Mutational analysis of a minibinder against bacteriophage Gp15 protein

Target, bacteriophage Gp15 protein from Eubacteriales: MNLFYEEYPTTVCVDGNEVPIITDFREIVKLIDMLKAEDIEPREKMYFLLQYFKEQPEDFEKAADALSDFVTMKTFYDPCMGDCETEEEIGDEEPRKDVYSFAIDYPFIFSAFLQDYGINIRTIQYMHWWEFRMLFSGLSENTEIKQRILYRSTDLSKIKDKEERKRIAKIQRSIRLPDAELTDYDIGNAFI

Starting binder: MKKKKMTFKELIEYLEENGFSPEAPWGIDFINAIKKLAKEFKKLSSDGKIKSIKQFLEEYEKQ

The predicted pose of the binder on its target:
Amino acid sequence: MNLFYEEYPTTVCVDGNEVPIITDFREIVKLIDMLKAEDIEPREKMYFLLQYFKEQPEDFEKAADALSDFVTMKTFYDPCMGDCETEEEIGDEEPRKDVYSFAIDYPFIFSAFLQDYGINIRTIQYMHWWEFRMLFSGLSENTEIKQRILYRSTDLSKIKDKEERKRIAKIQRSIRLPDAELTDYDIGNAFI
Amino acid sequence: MKKKKMTFKELIEYLEENGFSPEAPWGIDFINAIKKLAKEFKKLSSDGKIKSIKQFLEEYEKQ
Repeated sequence: MNLFYEEYPTTVCVDGNEVPIITDFREIVKLIDMLKAEDIEPREKMYFLLQYFKEQPEDFEKAADALSDFVTMKTFYDPCMGDCETEEEIGDEEPRKDVYSFAIDYPFIFSAFLQDYGINIRTIQYMHWWEFRMLFSGLSENTEIKQRILYRSTDLSKIKDKEERKRIAKIQRSIRLPDAELTDYDIGNAFI
Repeated sequence: MKKKKMTFKELIEYLEENGFSPEAPWGIDFINAIKKLAKEFKKLSSDGKIKSIKQFLEEYEKQ
């Protein structure tokens, strides 16, 4: 795919049929949050997911896979990666800590888009999910959201200087997401 | 030769290396959640509890 002259996709291929989908970035954020929520019943999630298809798909599993490939931009990077056999290994890996939250970090995401692009993400009528993702990824290192992501993602065990490790640990603690649990390593560094 | 299947882990690492770093944690959780949901739908369909997407939507909207 070459986005210099191809349009952003507004359909996904489900069992050989192109099915139009909802593509506005705010609606995709809702989809991600809904699917990750633990307090929503599976049947409610199934119903909500199906609302992203503007025409009813024929096969739920293939529709879900196609929507997932759209959301992760897998079809952009390599069409062959759509055949990636992602197995139970994904389900067997440890849950990773989120390094940002759309809800909690919203003020910093909002300010970054204004600062870097002059875009008010609250008032624009539409932005394709892929465009939002690419702009988010291209945000300047000096934006607060990029700094928060950097500190949250830093592995303290790889910081050799004790004073630098303490400084970063203090920052991590001050910006920790509510659902993040302290690891044994994080606790050990805080008390040593 | 140039067609190489990627595992999900390899795909996440690729996205992280190409400037999509904040996406990897939510990407794993999202993919796992959507695959789990698809498996649950398939099970309900196999058990005869869901005959079609159309029937599921109609029954859900009635409750």

All structures and effects described here are predictions from a structural model and have not been verified by experiment.

1. F20P/F41W changed a binder loop residue that lay against target M73 and Y77, and a helix 2 residue that touched target M46 and F60. The pair was predicted to be roughly binding-neutral, so the starting design remained the parent, the best design so far. The pose shifted and P20 made no lasting contact, while W41 kept both partners, suggesting room for a larger aromatic ring.

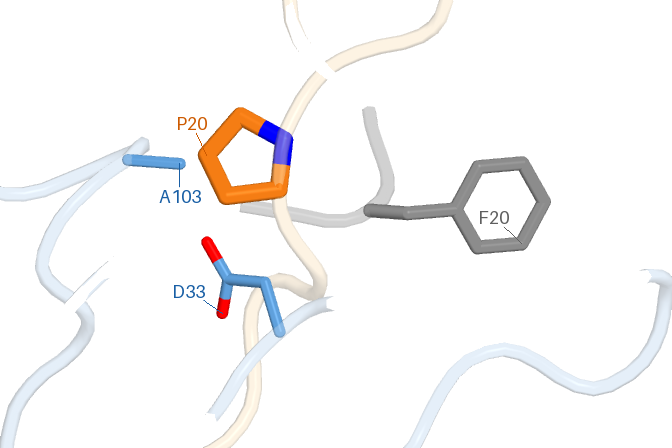
F20P near target D33 and A103, with the old binder laid onto the new pose; old side chains are gray, new ones orange and target residues blue. These views use one predicted model apiece and draw its polar contacts as dashes; a bond that most other predictions lack is treated as absent in the text.

2. K5N/M6T altered the binder's N-terminal loop, where K5 formed a salt bridge with target E85 and M6 touched target M81. Once these mutations were introduced, the modelled interaction persisted essentially unaltered, and the parent was kept. The pose shifted and neither new residue held a contact, so the original loop contacts probably contributed little.

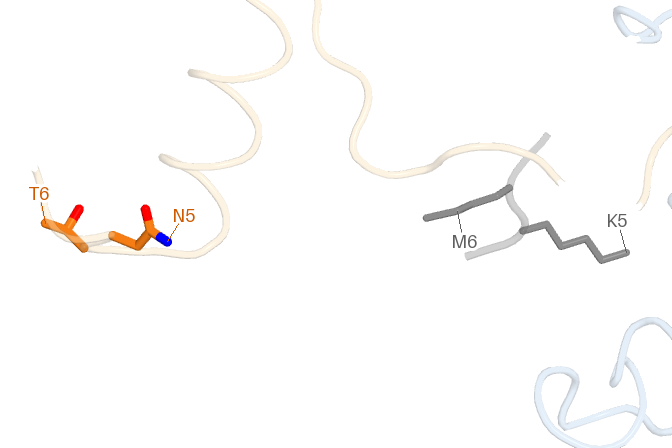
M6T and K5N, with the old binder laid onto the new pose and no target residue close enough to be drawn.

3. E23P/I34H changed helix 2, where E23 grazed target Y100 and S137, and I34 nestled among target L35, L49, A64 and S68. This variant was a far weaker predicted binder than the parent and was discarded. H34 hydrogen-bonded to target A64 and D65 but lost both leucines as the pose shifted. A polar ring probably suited this hydrophobic pocket poorly, although the proline may also have cost binding.

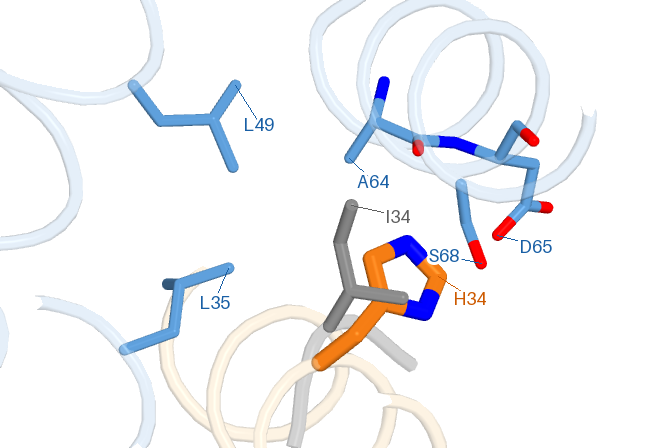
I34H among target L35, L49, A64, D65 and S68.

4. A24S/I53L changed a helix 2 residue with no stable contact and a helix 3 residue resting on target L50, P57, D59 and F60. Predicted affinity turned out lower, and the parent stood. S24 remained unengaged, L53 lost target D59, and the pose shifted. The site may prefer the branching of isoleucine, though neither mutation was tested alone.

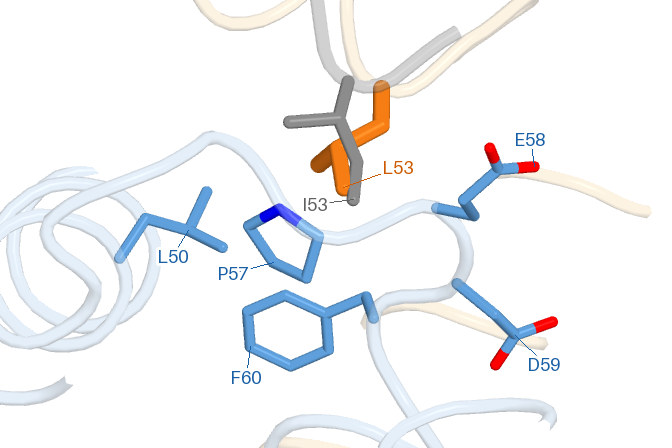
I53L beside target L50, P57, E58, D59 and F60.

5. A33V/F41E replaced helix 2 residues that touched target L35 (A33) and target M46 and F60 (F41). The pair was a large predicted loss for binding and was dropped. Both new residues kept those neighbours, but the pose shifted. Placing a carboxylate against a nonpolar surface was a likely penalty, to which the bulkier valine may have added.

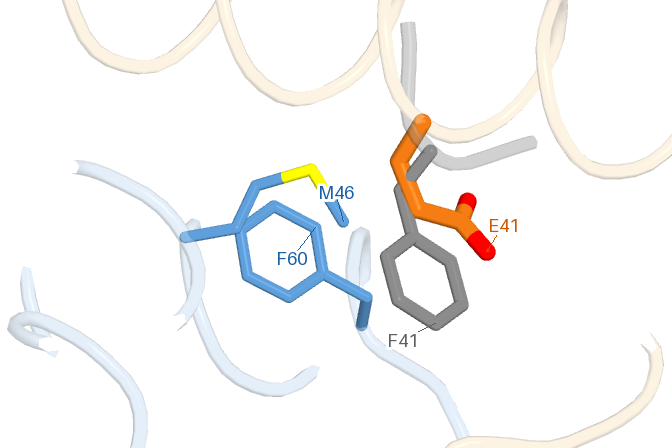
F41E next to target M46 and F60.

6. F20D/L37W changed the loop residue beside target M73 and Y77, and a helix 2 leucine seated among target P42, K45, M46 and F60. With both introduced, the computed interaction weakened sharply, and the parent was retained. D20 formed a salt bridge with target R133, and W37 added a hydrogen bond to the target P42 backbone. However, binder F30 lost target I32 and binder I34 lost target L49, suggesting that tryptophan was too bulky for the helix to sit closely.

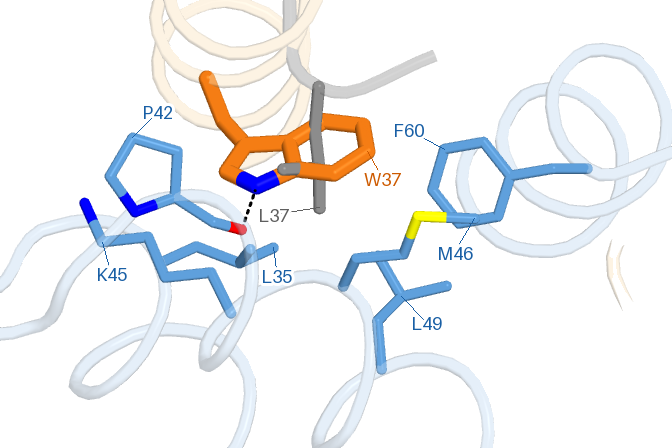
L37W among target L35, P42, K45, M46, L49 and F60.

7. F8N/K49E changed a helix 1 residue lying against target T86 and I90, and a loop residue with no stable contact. This variant was a stronger predicted binder and became the parent. N8 hydrogen-bonded to target K74 and touched target E93, while E49 formed a salt bridge with target R43. Binder K5 also gained salt bridges to target D65 and D69. Better polar pairing with these charged surroundings probably helped, but the two contributions could not be separated.

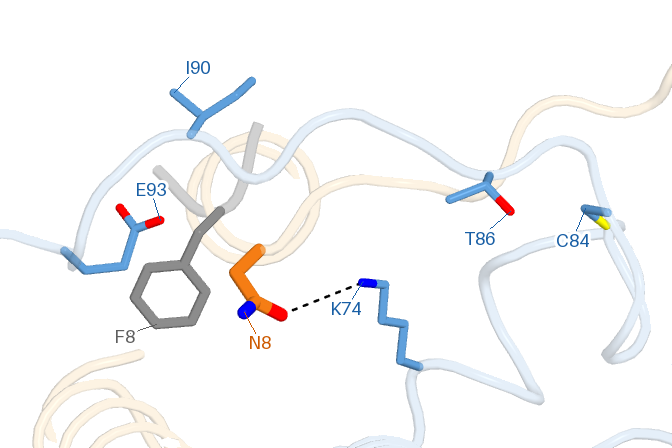
F8N with target K74, C84, T86, I90 and E93.

8. A33V/L57M changed the alanine facing target L35 and a helix 3 leucine that touched target Y47, L50 and Q56. Modelled affinity came out lower, and neither mutation was kept. V33 still touched target L35, whereas M57 lost target Q56. Flexible methionine may have fitted less snugly, but valine, now present in two weaker variants, was also suspect.

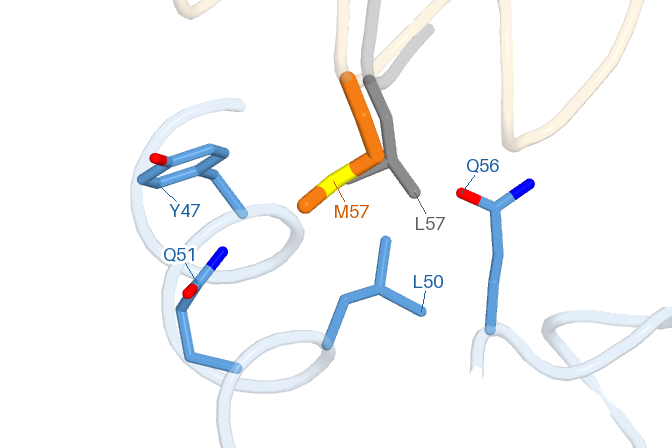
L57M beside target Y47, L50, Q51 and Q56.

9. L44I/E61I altered a helix 2 contact with target M46 and a helix 3 glutamate that lay against target Y47 and hydrogen-bonded to it. The pair was a predicted loss for binding and was not adopted. I44 only brushed target R43 and M46, and I61 only brushed target Y47. Looser packing and the missing hydrogen bond were both plausible causes.

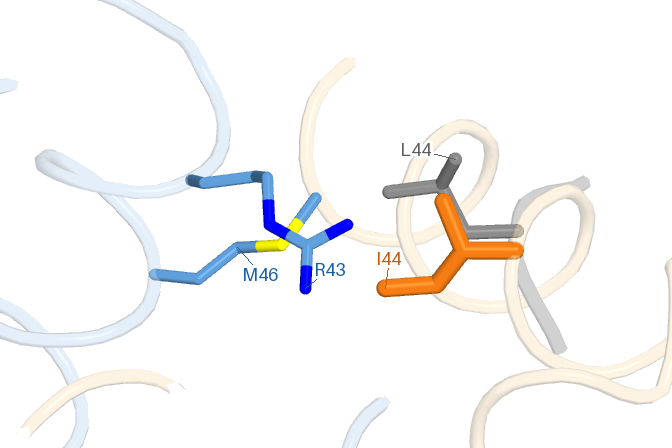
L44I near target R43 and M46.

10. A33G/L57F revisited the residues facing target L35 (A33) and target Y47, L50 and Q56 (L57). Once it was introduced, the predicted interaction weakened greatly, leaving the parent in place. G33 scarcely reached target L35, and F57 exchanged target Q56 for Q51. Glycine removed a methyl contact and may have destabilized the helix, while the phenyl ring may have fitted poorly.

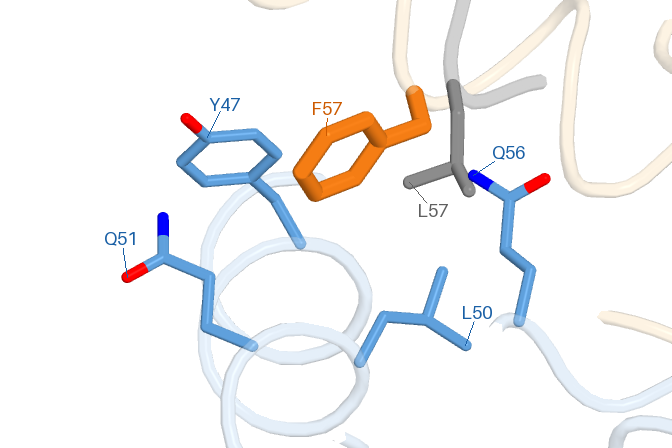
L57F beside target Y47, L50, Q51 and Q56.

11. F30H/E61M changed a helix 2 ring surrounded by target I32, L35, S68, V71 and T72, and the glutamate bonded to target Y47. This variant was expected to bind more weakly than the parent and was set aside. H30 retained only target I32 and V71, and M61 touched target Y47 without a hydrogen bond. The smaller, more polar histidine probably filled its largely hydrophobic pocket less well.

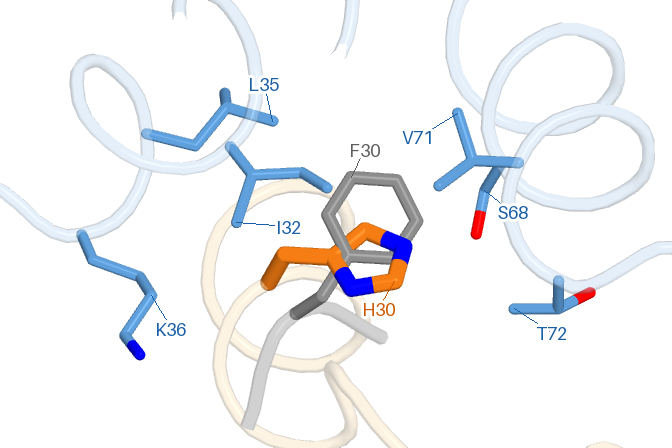
F30H among target I32, L35, K36, S68, V71 and T72.

12. L37E/F56E replaced the leucine among target P42, K45, M46 and F60, and a helix 3 ring covering target R43, M46, Y47 and L50. Computed affinity turned out far lower, and the variant was rejected. E37 touched only target K45, and E56 kept only a salt bridge with target R43. That ion pair apparently could not compensate for the hydrophobic packing lost around target M46.

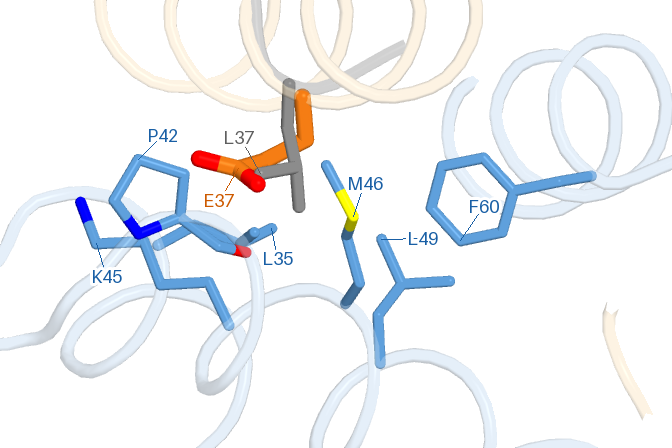
L37E with target L35, P42, K45, M46, L49 and F60.

13. K3R/P25Y changed a loop lysine that touched target C80 and shared a backbone hydrogen bond with target E85. It also replaced a helix 2 proline that touched target Y100 and F102 and hydrogen-bonded through its backbone to target K36. The pair was approximately binding-neutral in the model, and the parent was kept. R3 retained only target C80, and Y25 had no stable partner, suggesting that the lost contacts were dispensable.

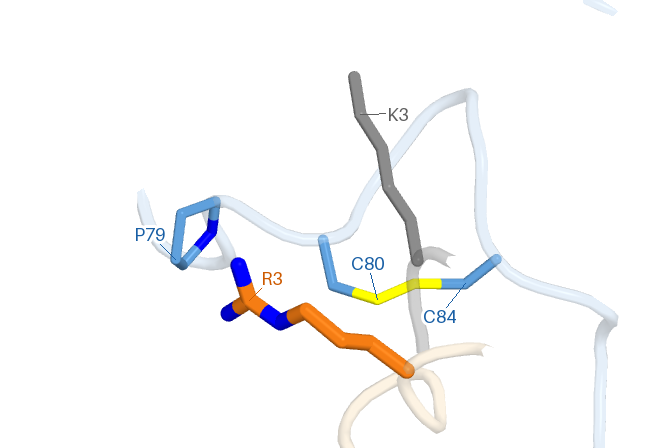
K3R near target P79, C80 and C84.

14. K35R/F41M changed helix 2, where K35 skimmed target E89 and D92, and F41 rested on target M46 and F60. With these mutations, the modelled interaction weakened markedly, and the parent stood. R35 skimmed target D65 and E89, and M41 kept both neighbours, so the contacts did not explain a drop this large. Since tryptophan was tolerated at position 41 but glutamate and methionine both appeared in much weaker variants, an aromatic ring may be needed there.

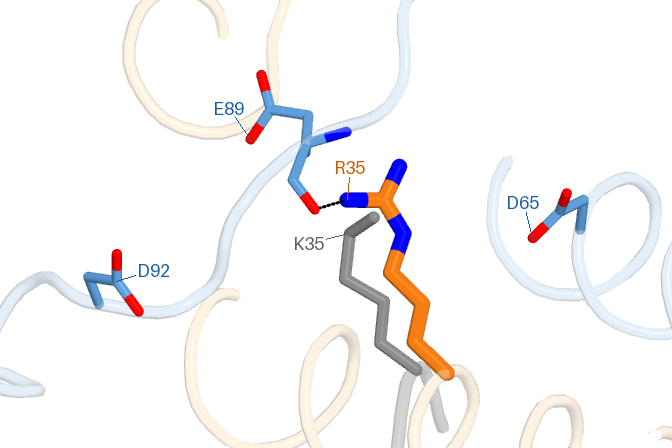
K35R near target D65, E89 and D92.

15. L15M/F30H changed a helix 1 leucine in marginal contact with target Y77, and the ring among target I32, L35, S68, V71 and T72. This variant was a weaker predicted binder and was discarded. M15 sat more firmly against target Y77, but H30 retained only target V71. A second decline with F30H supported a preference for phenylalanine in this pocket.

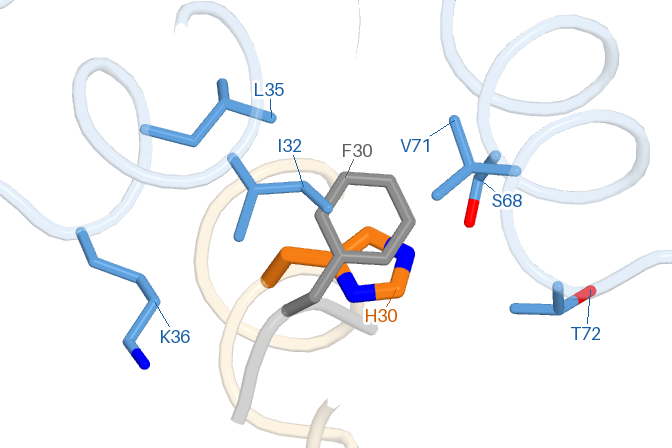
F30H within the site formed by target I32, L35, K36, S68, V71 and T72.

16. E23D/L37I changed a glutamate that touched target R96 and V99, sharing a backbone hydrogen bond with the latter, and the leucine among target P42, K45, M46 and F60. Predicted affinity turned out higher, and this variant became the parent. D23 hydrogen-bonded to target Y100 and formed a salt bridge with target R133, while I37 kept all of the leucine's partners. The shorter acid may have been better placed for polar pairing, though isoleucine could also have improved the fit.

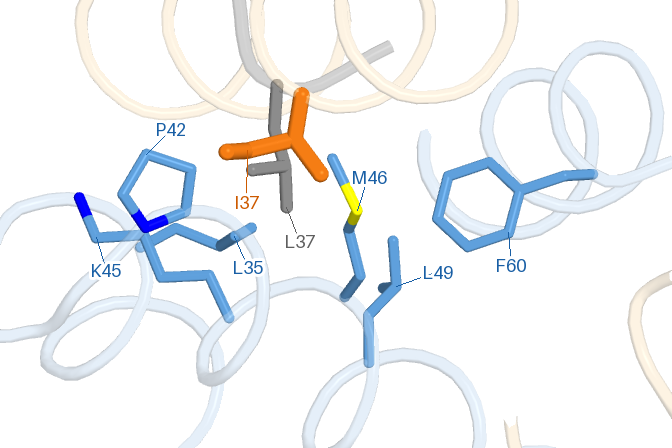
L37I among target L35, P42, K45, M46, L49 and F60.

17. P25T/W26F altered helix 2, where P25 now lay along target R96, K97 and D98. W26 touched target I32, Y100, F102, W129 and R133 and hydrogen-bonded to Y100. The pair was a predicted loss for binding and was not kept. T25 only grazed target K97 and D98, and F26 lost target I32 and Y100. Because an earlier replacement of P25 was tolerated, the smaller ring at position 26, which lacks the indole NH, was the likelier cause.

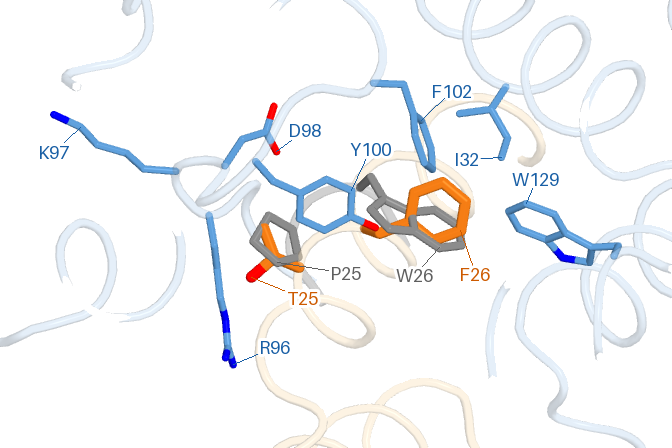
W26F and P25T with target I32, R96, K97, D98, Y100, F102 and W129.

The best design was variant 16, which carried F8N/E23D/L37I/K49E. It was predicted to bind far better than the starting design, with a confidently modelled interface, although the salt bridge from binder E49 to target R43 was no longer seen.

Final binder: MKKKKMTNKELIEYLEENGFSPDAPWGIDFINAIKKIAKEFKKLSSDGEIKSIKQFLEEYEKQ

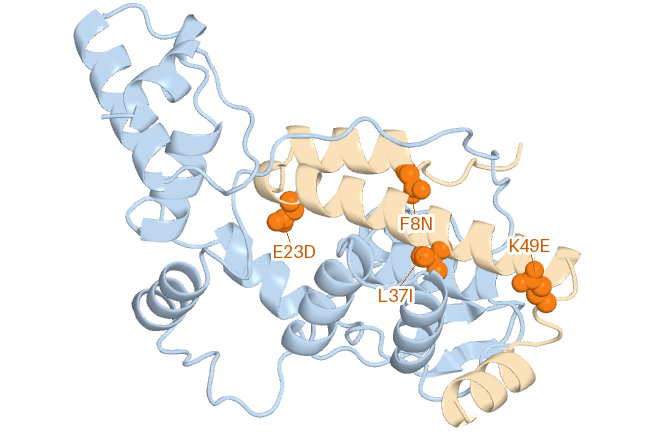
The final complex, with the target pale blue, the binder pale orange and side chains that differ from the start shown as orange spheres.

The predictions favored a hydrophobic face on binder helix 2, although mutations were always paired and individual preferences remain inferences. Position 26 suited tryptophan beside target Y100 and W129, position 30 phenylalanine against target I32, L35 and V71, and positions 33 and 34 alanine and isoleucine at target L35. Around target M46 and F60, the model preferred isoleucine or leucine at 37 and an aromatic ring at 41, with leucine at 44 alongside. On helix 3, it favored keeping binder I53, F56 and L57 over the patch around target Y47 and L50, with binder E61 hydrogen-bonded to Y47.

Polar side chains were favored at the margins, notably asparagine at 8 near target K74 and aspartate at 23 near target Y100 and R133. The predictions argued against charged or polar residues at 30, 34, 37, 41 and 56, tryptophan at 37, and glycine or valine at 33. New hydrogen bonds and salt bridges did not rescue variants that had disturbed the hydrophobic core of the interface.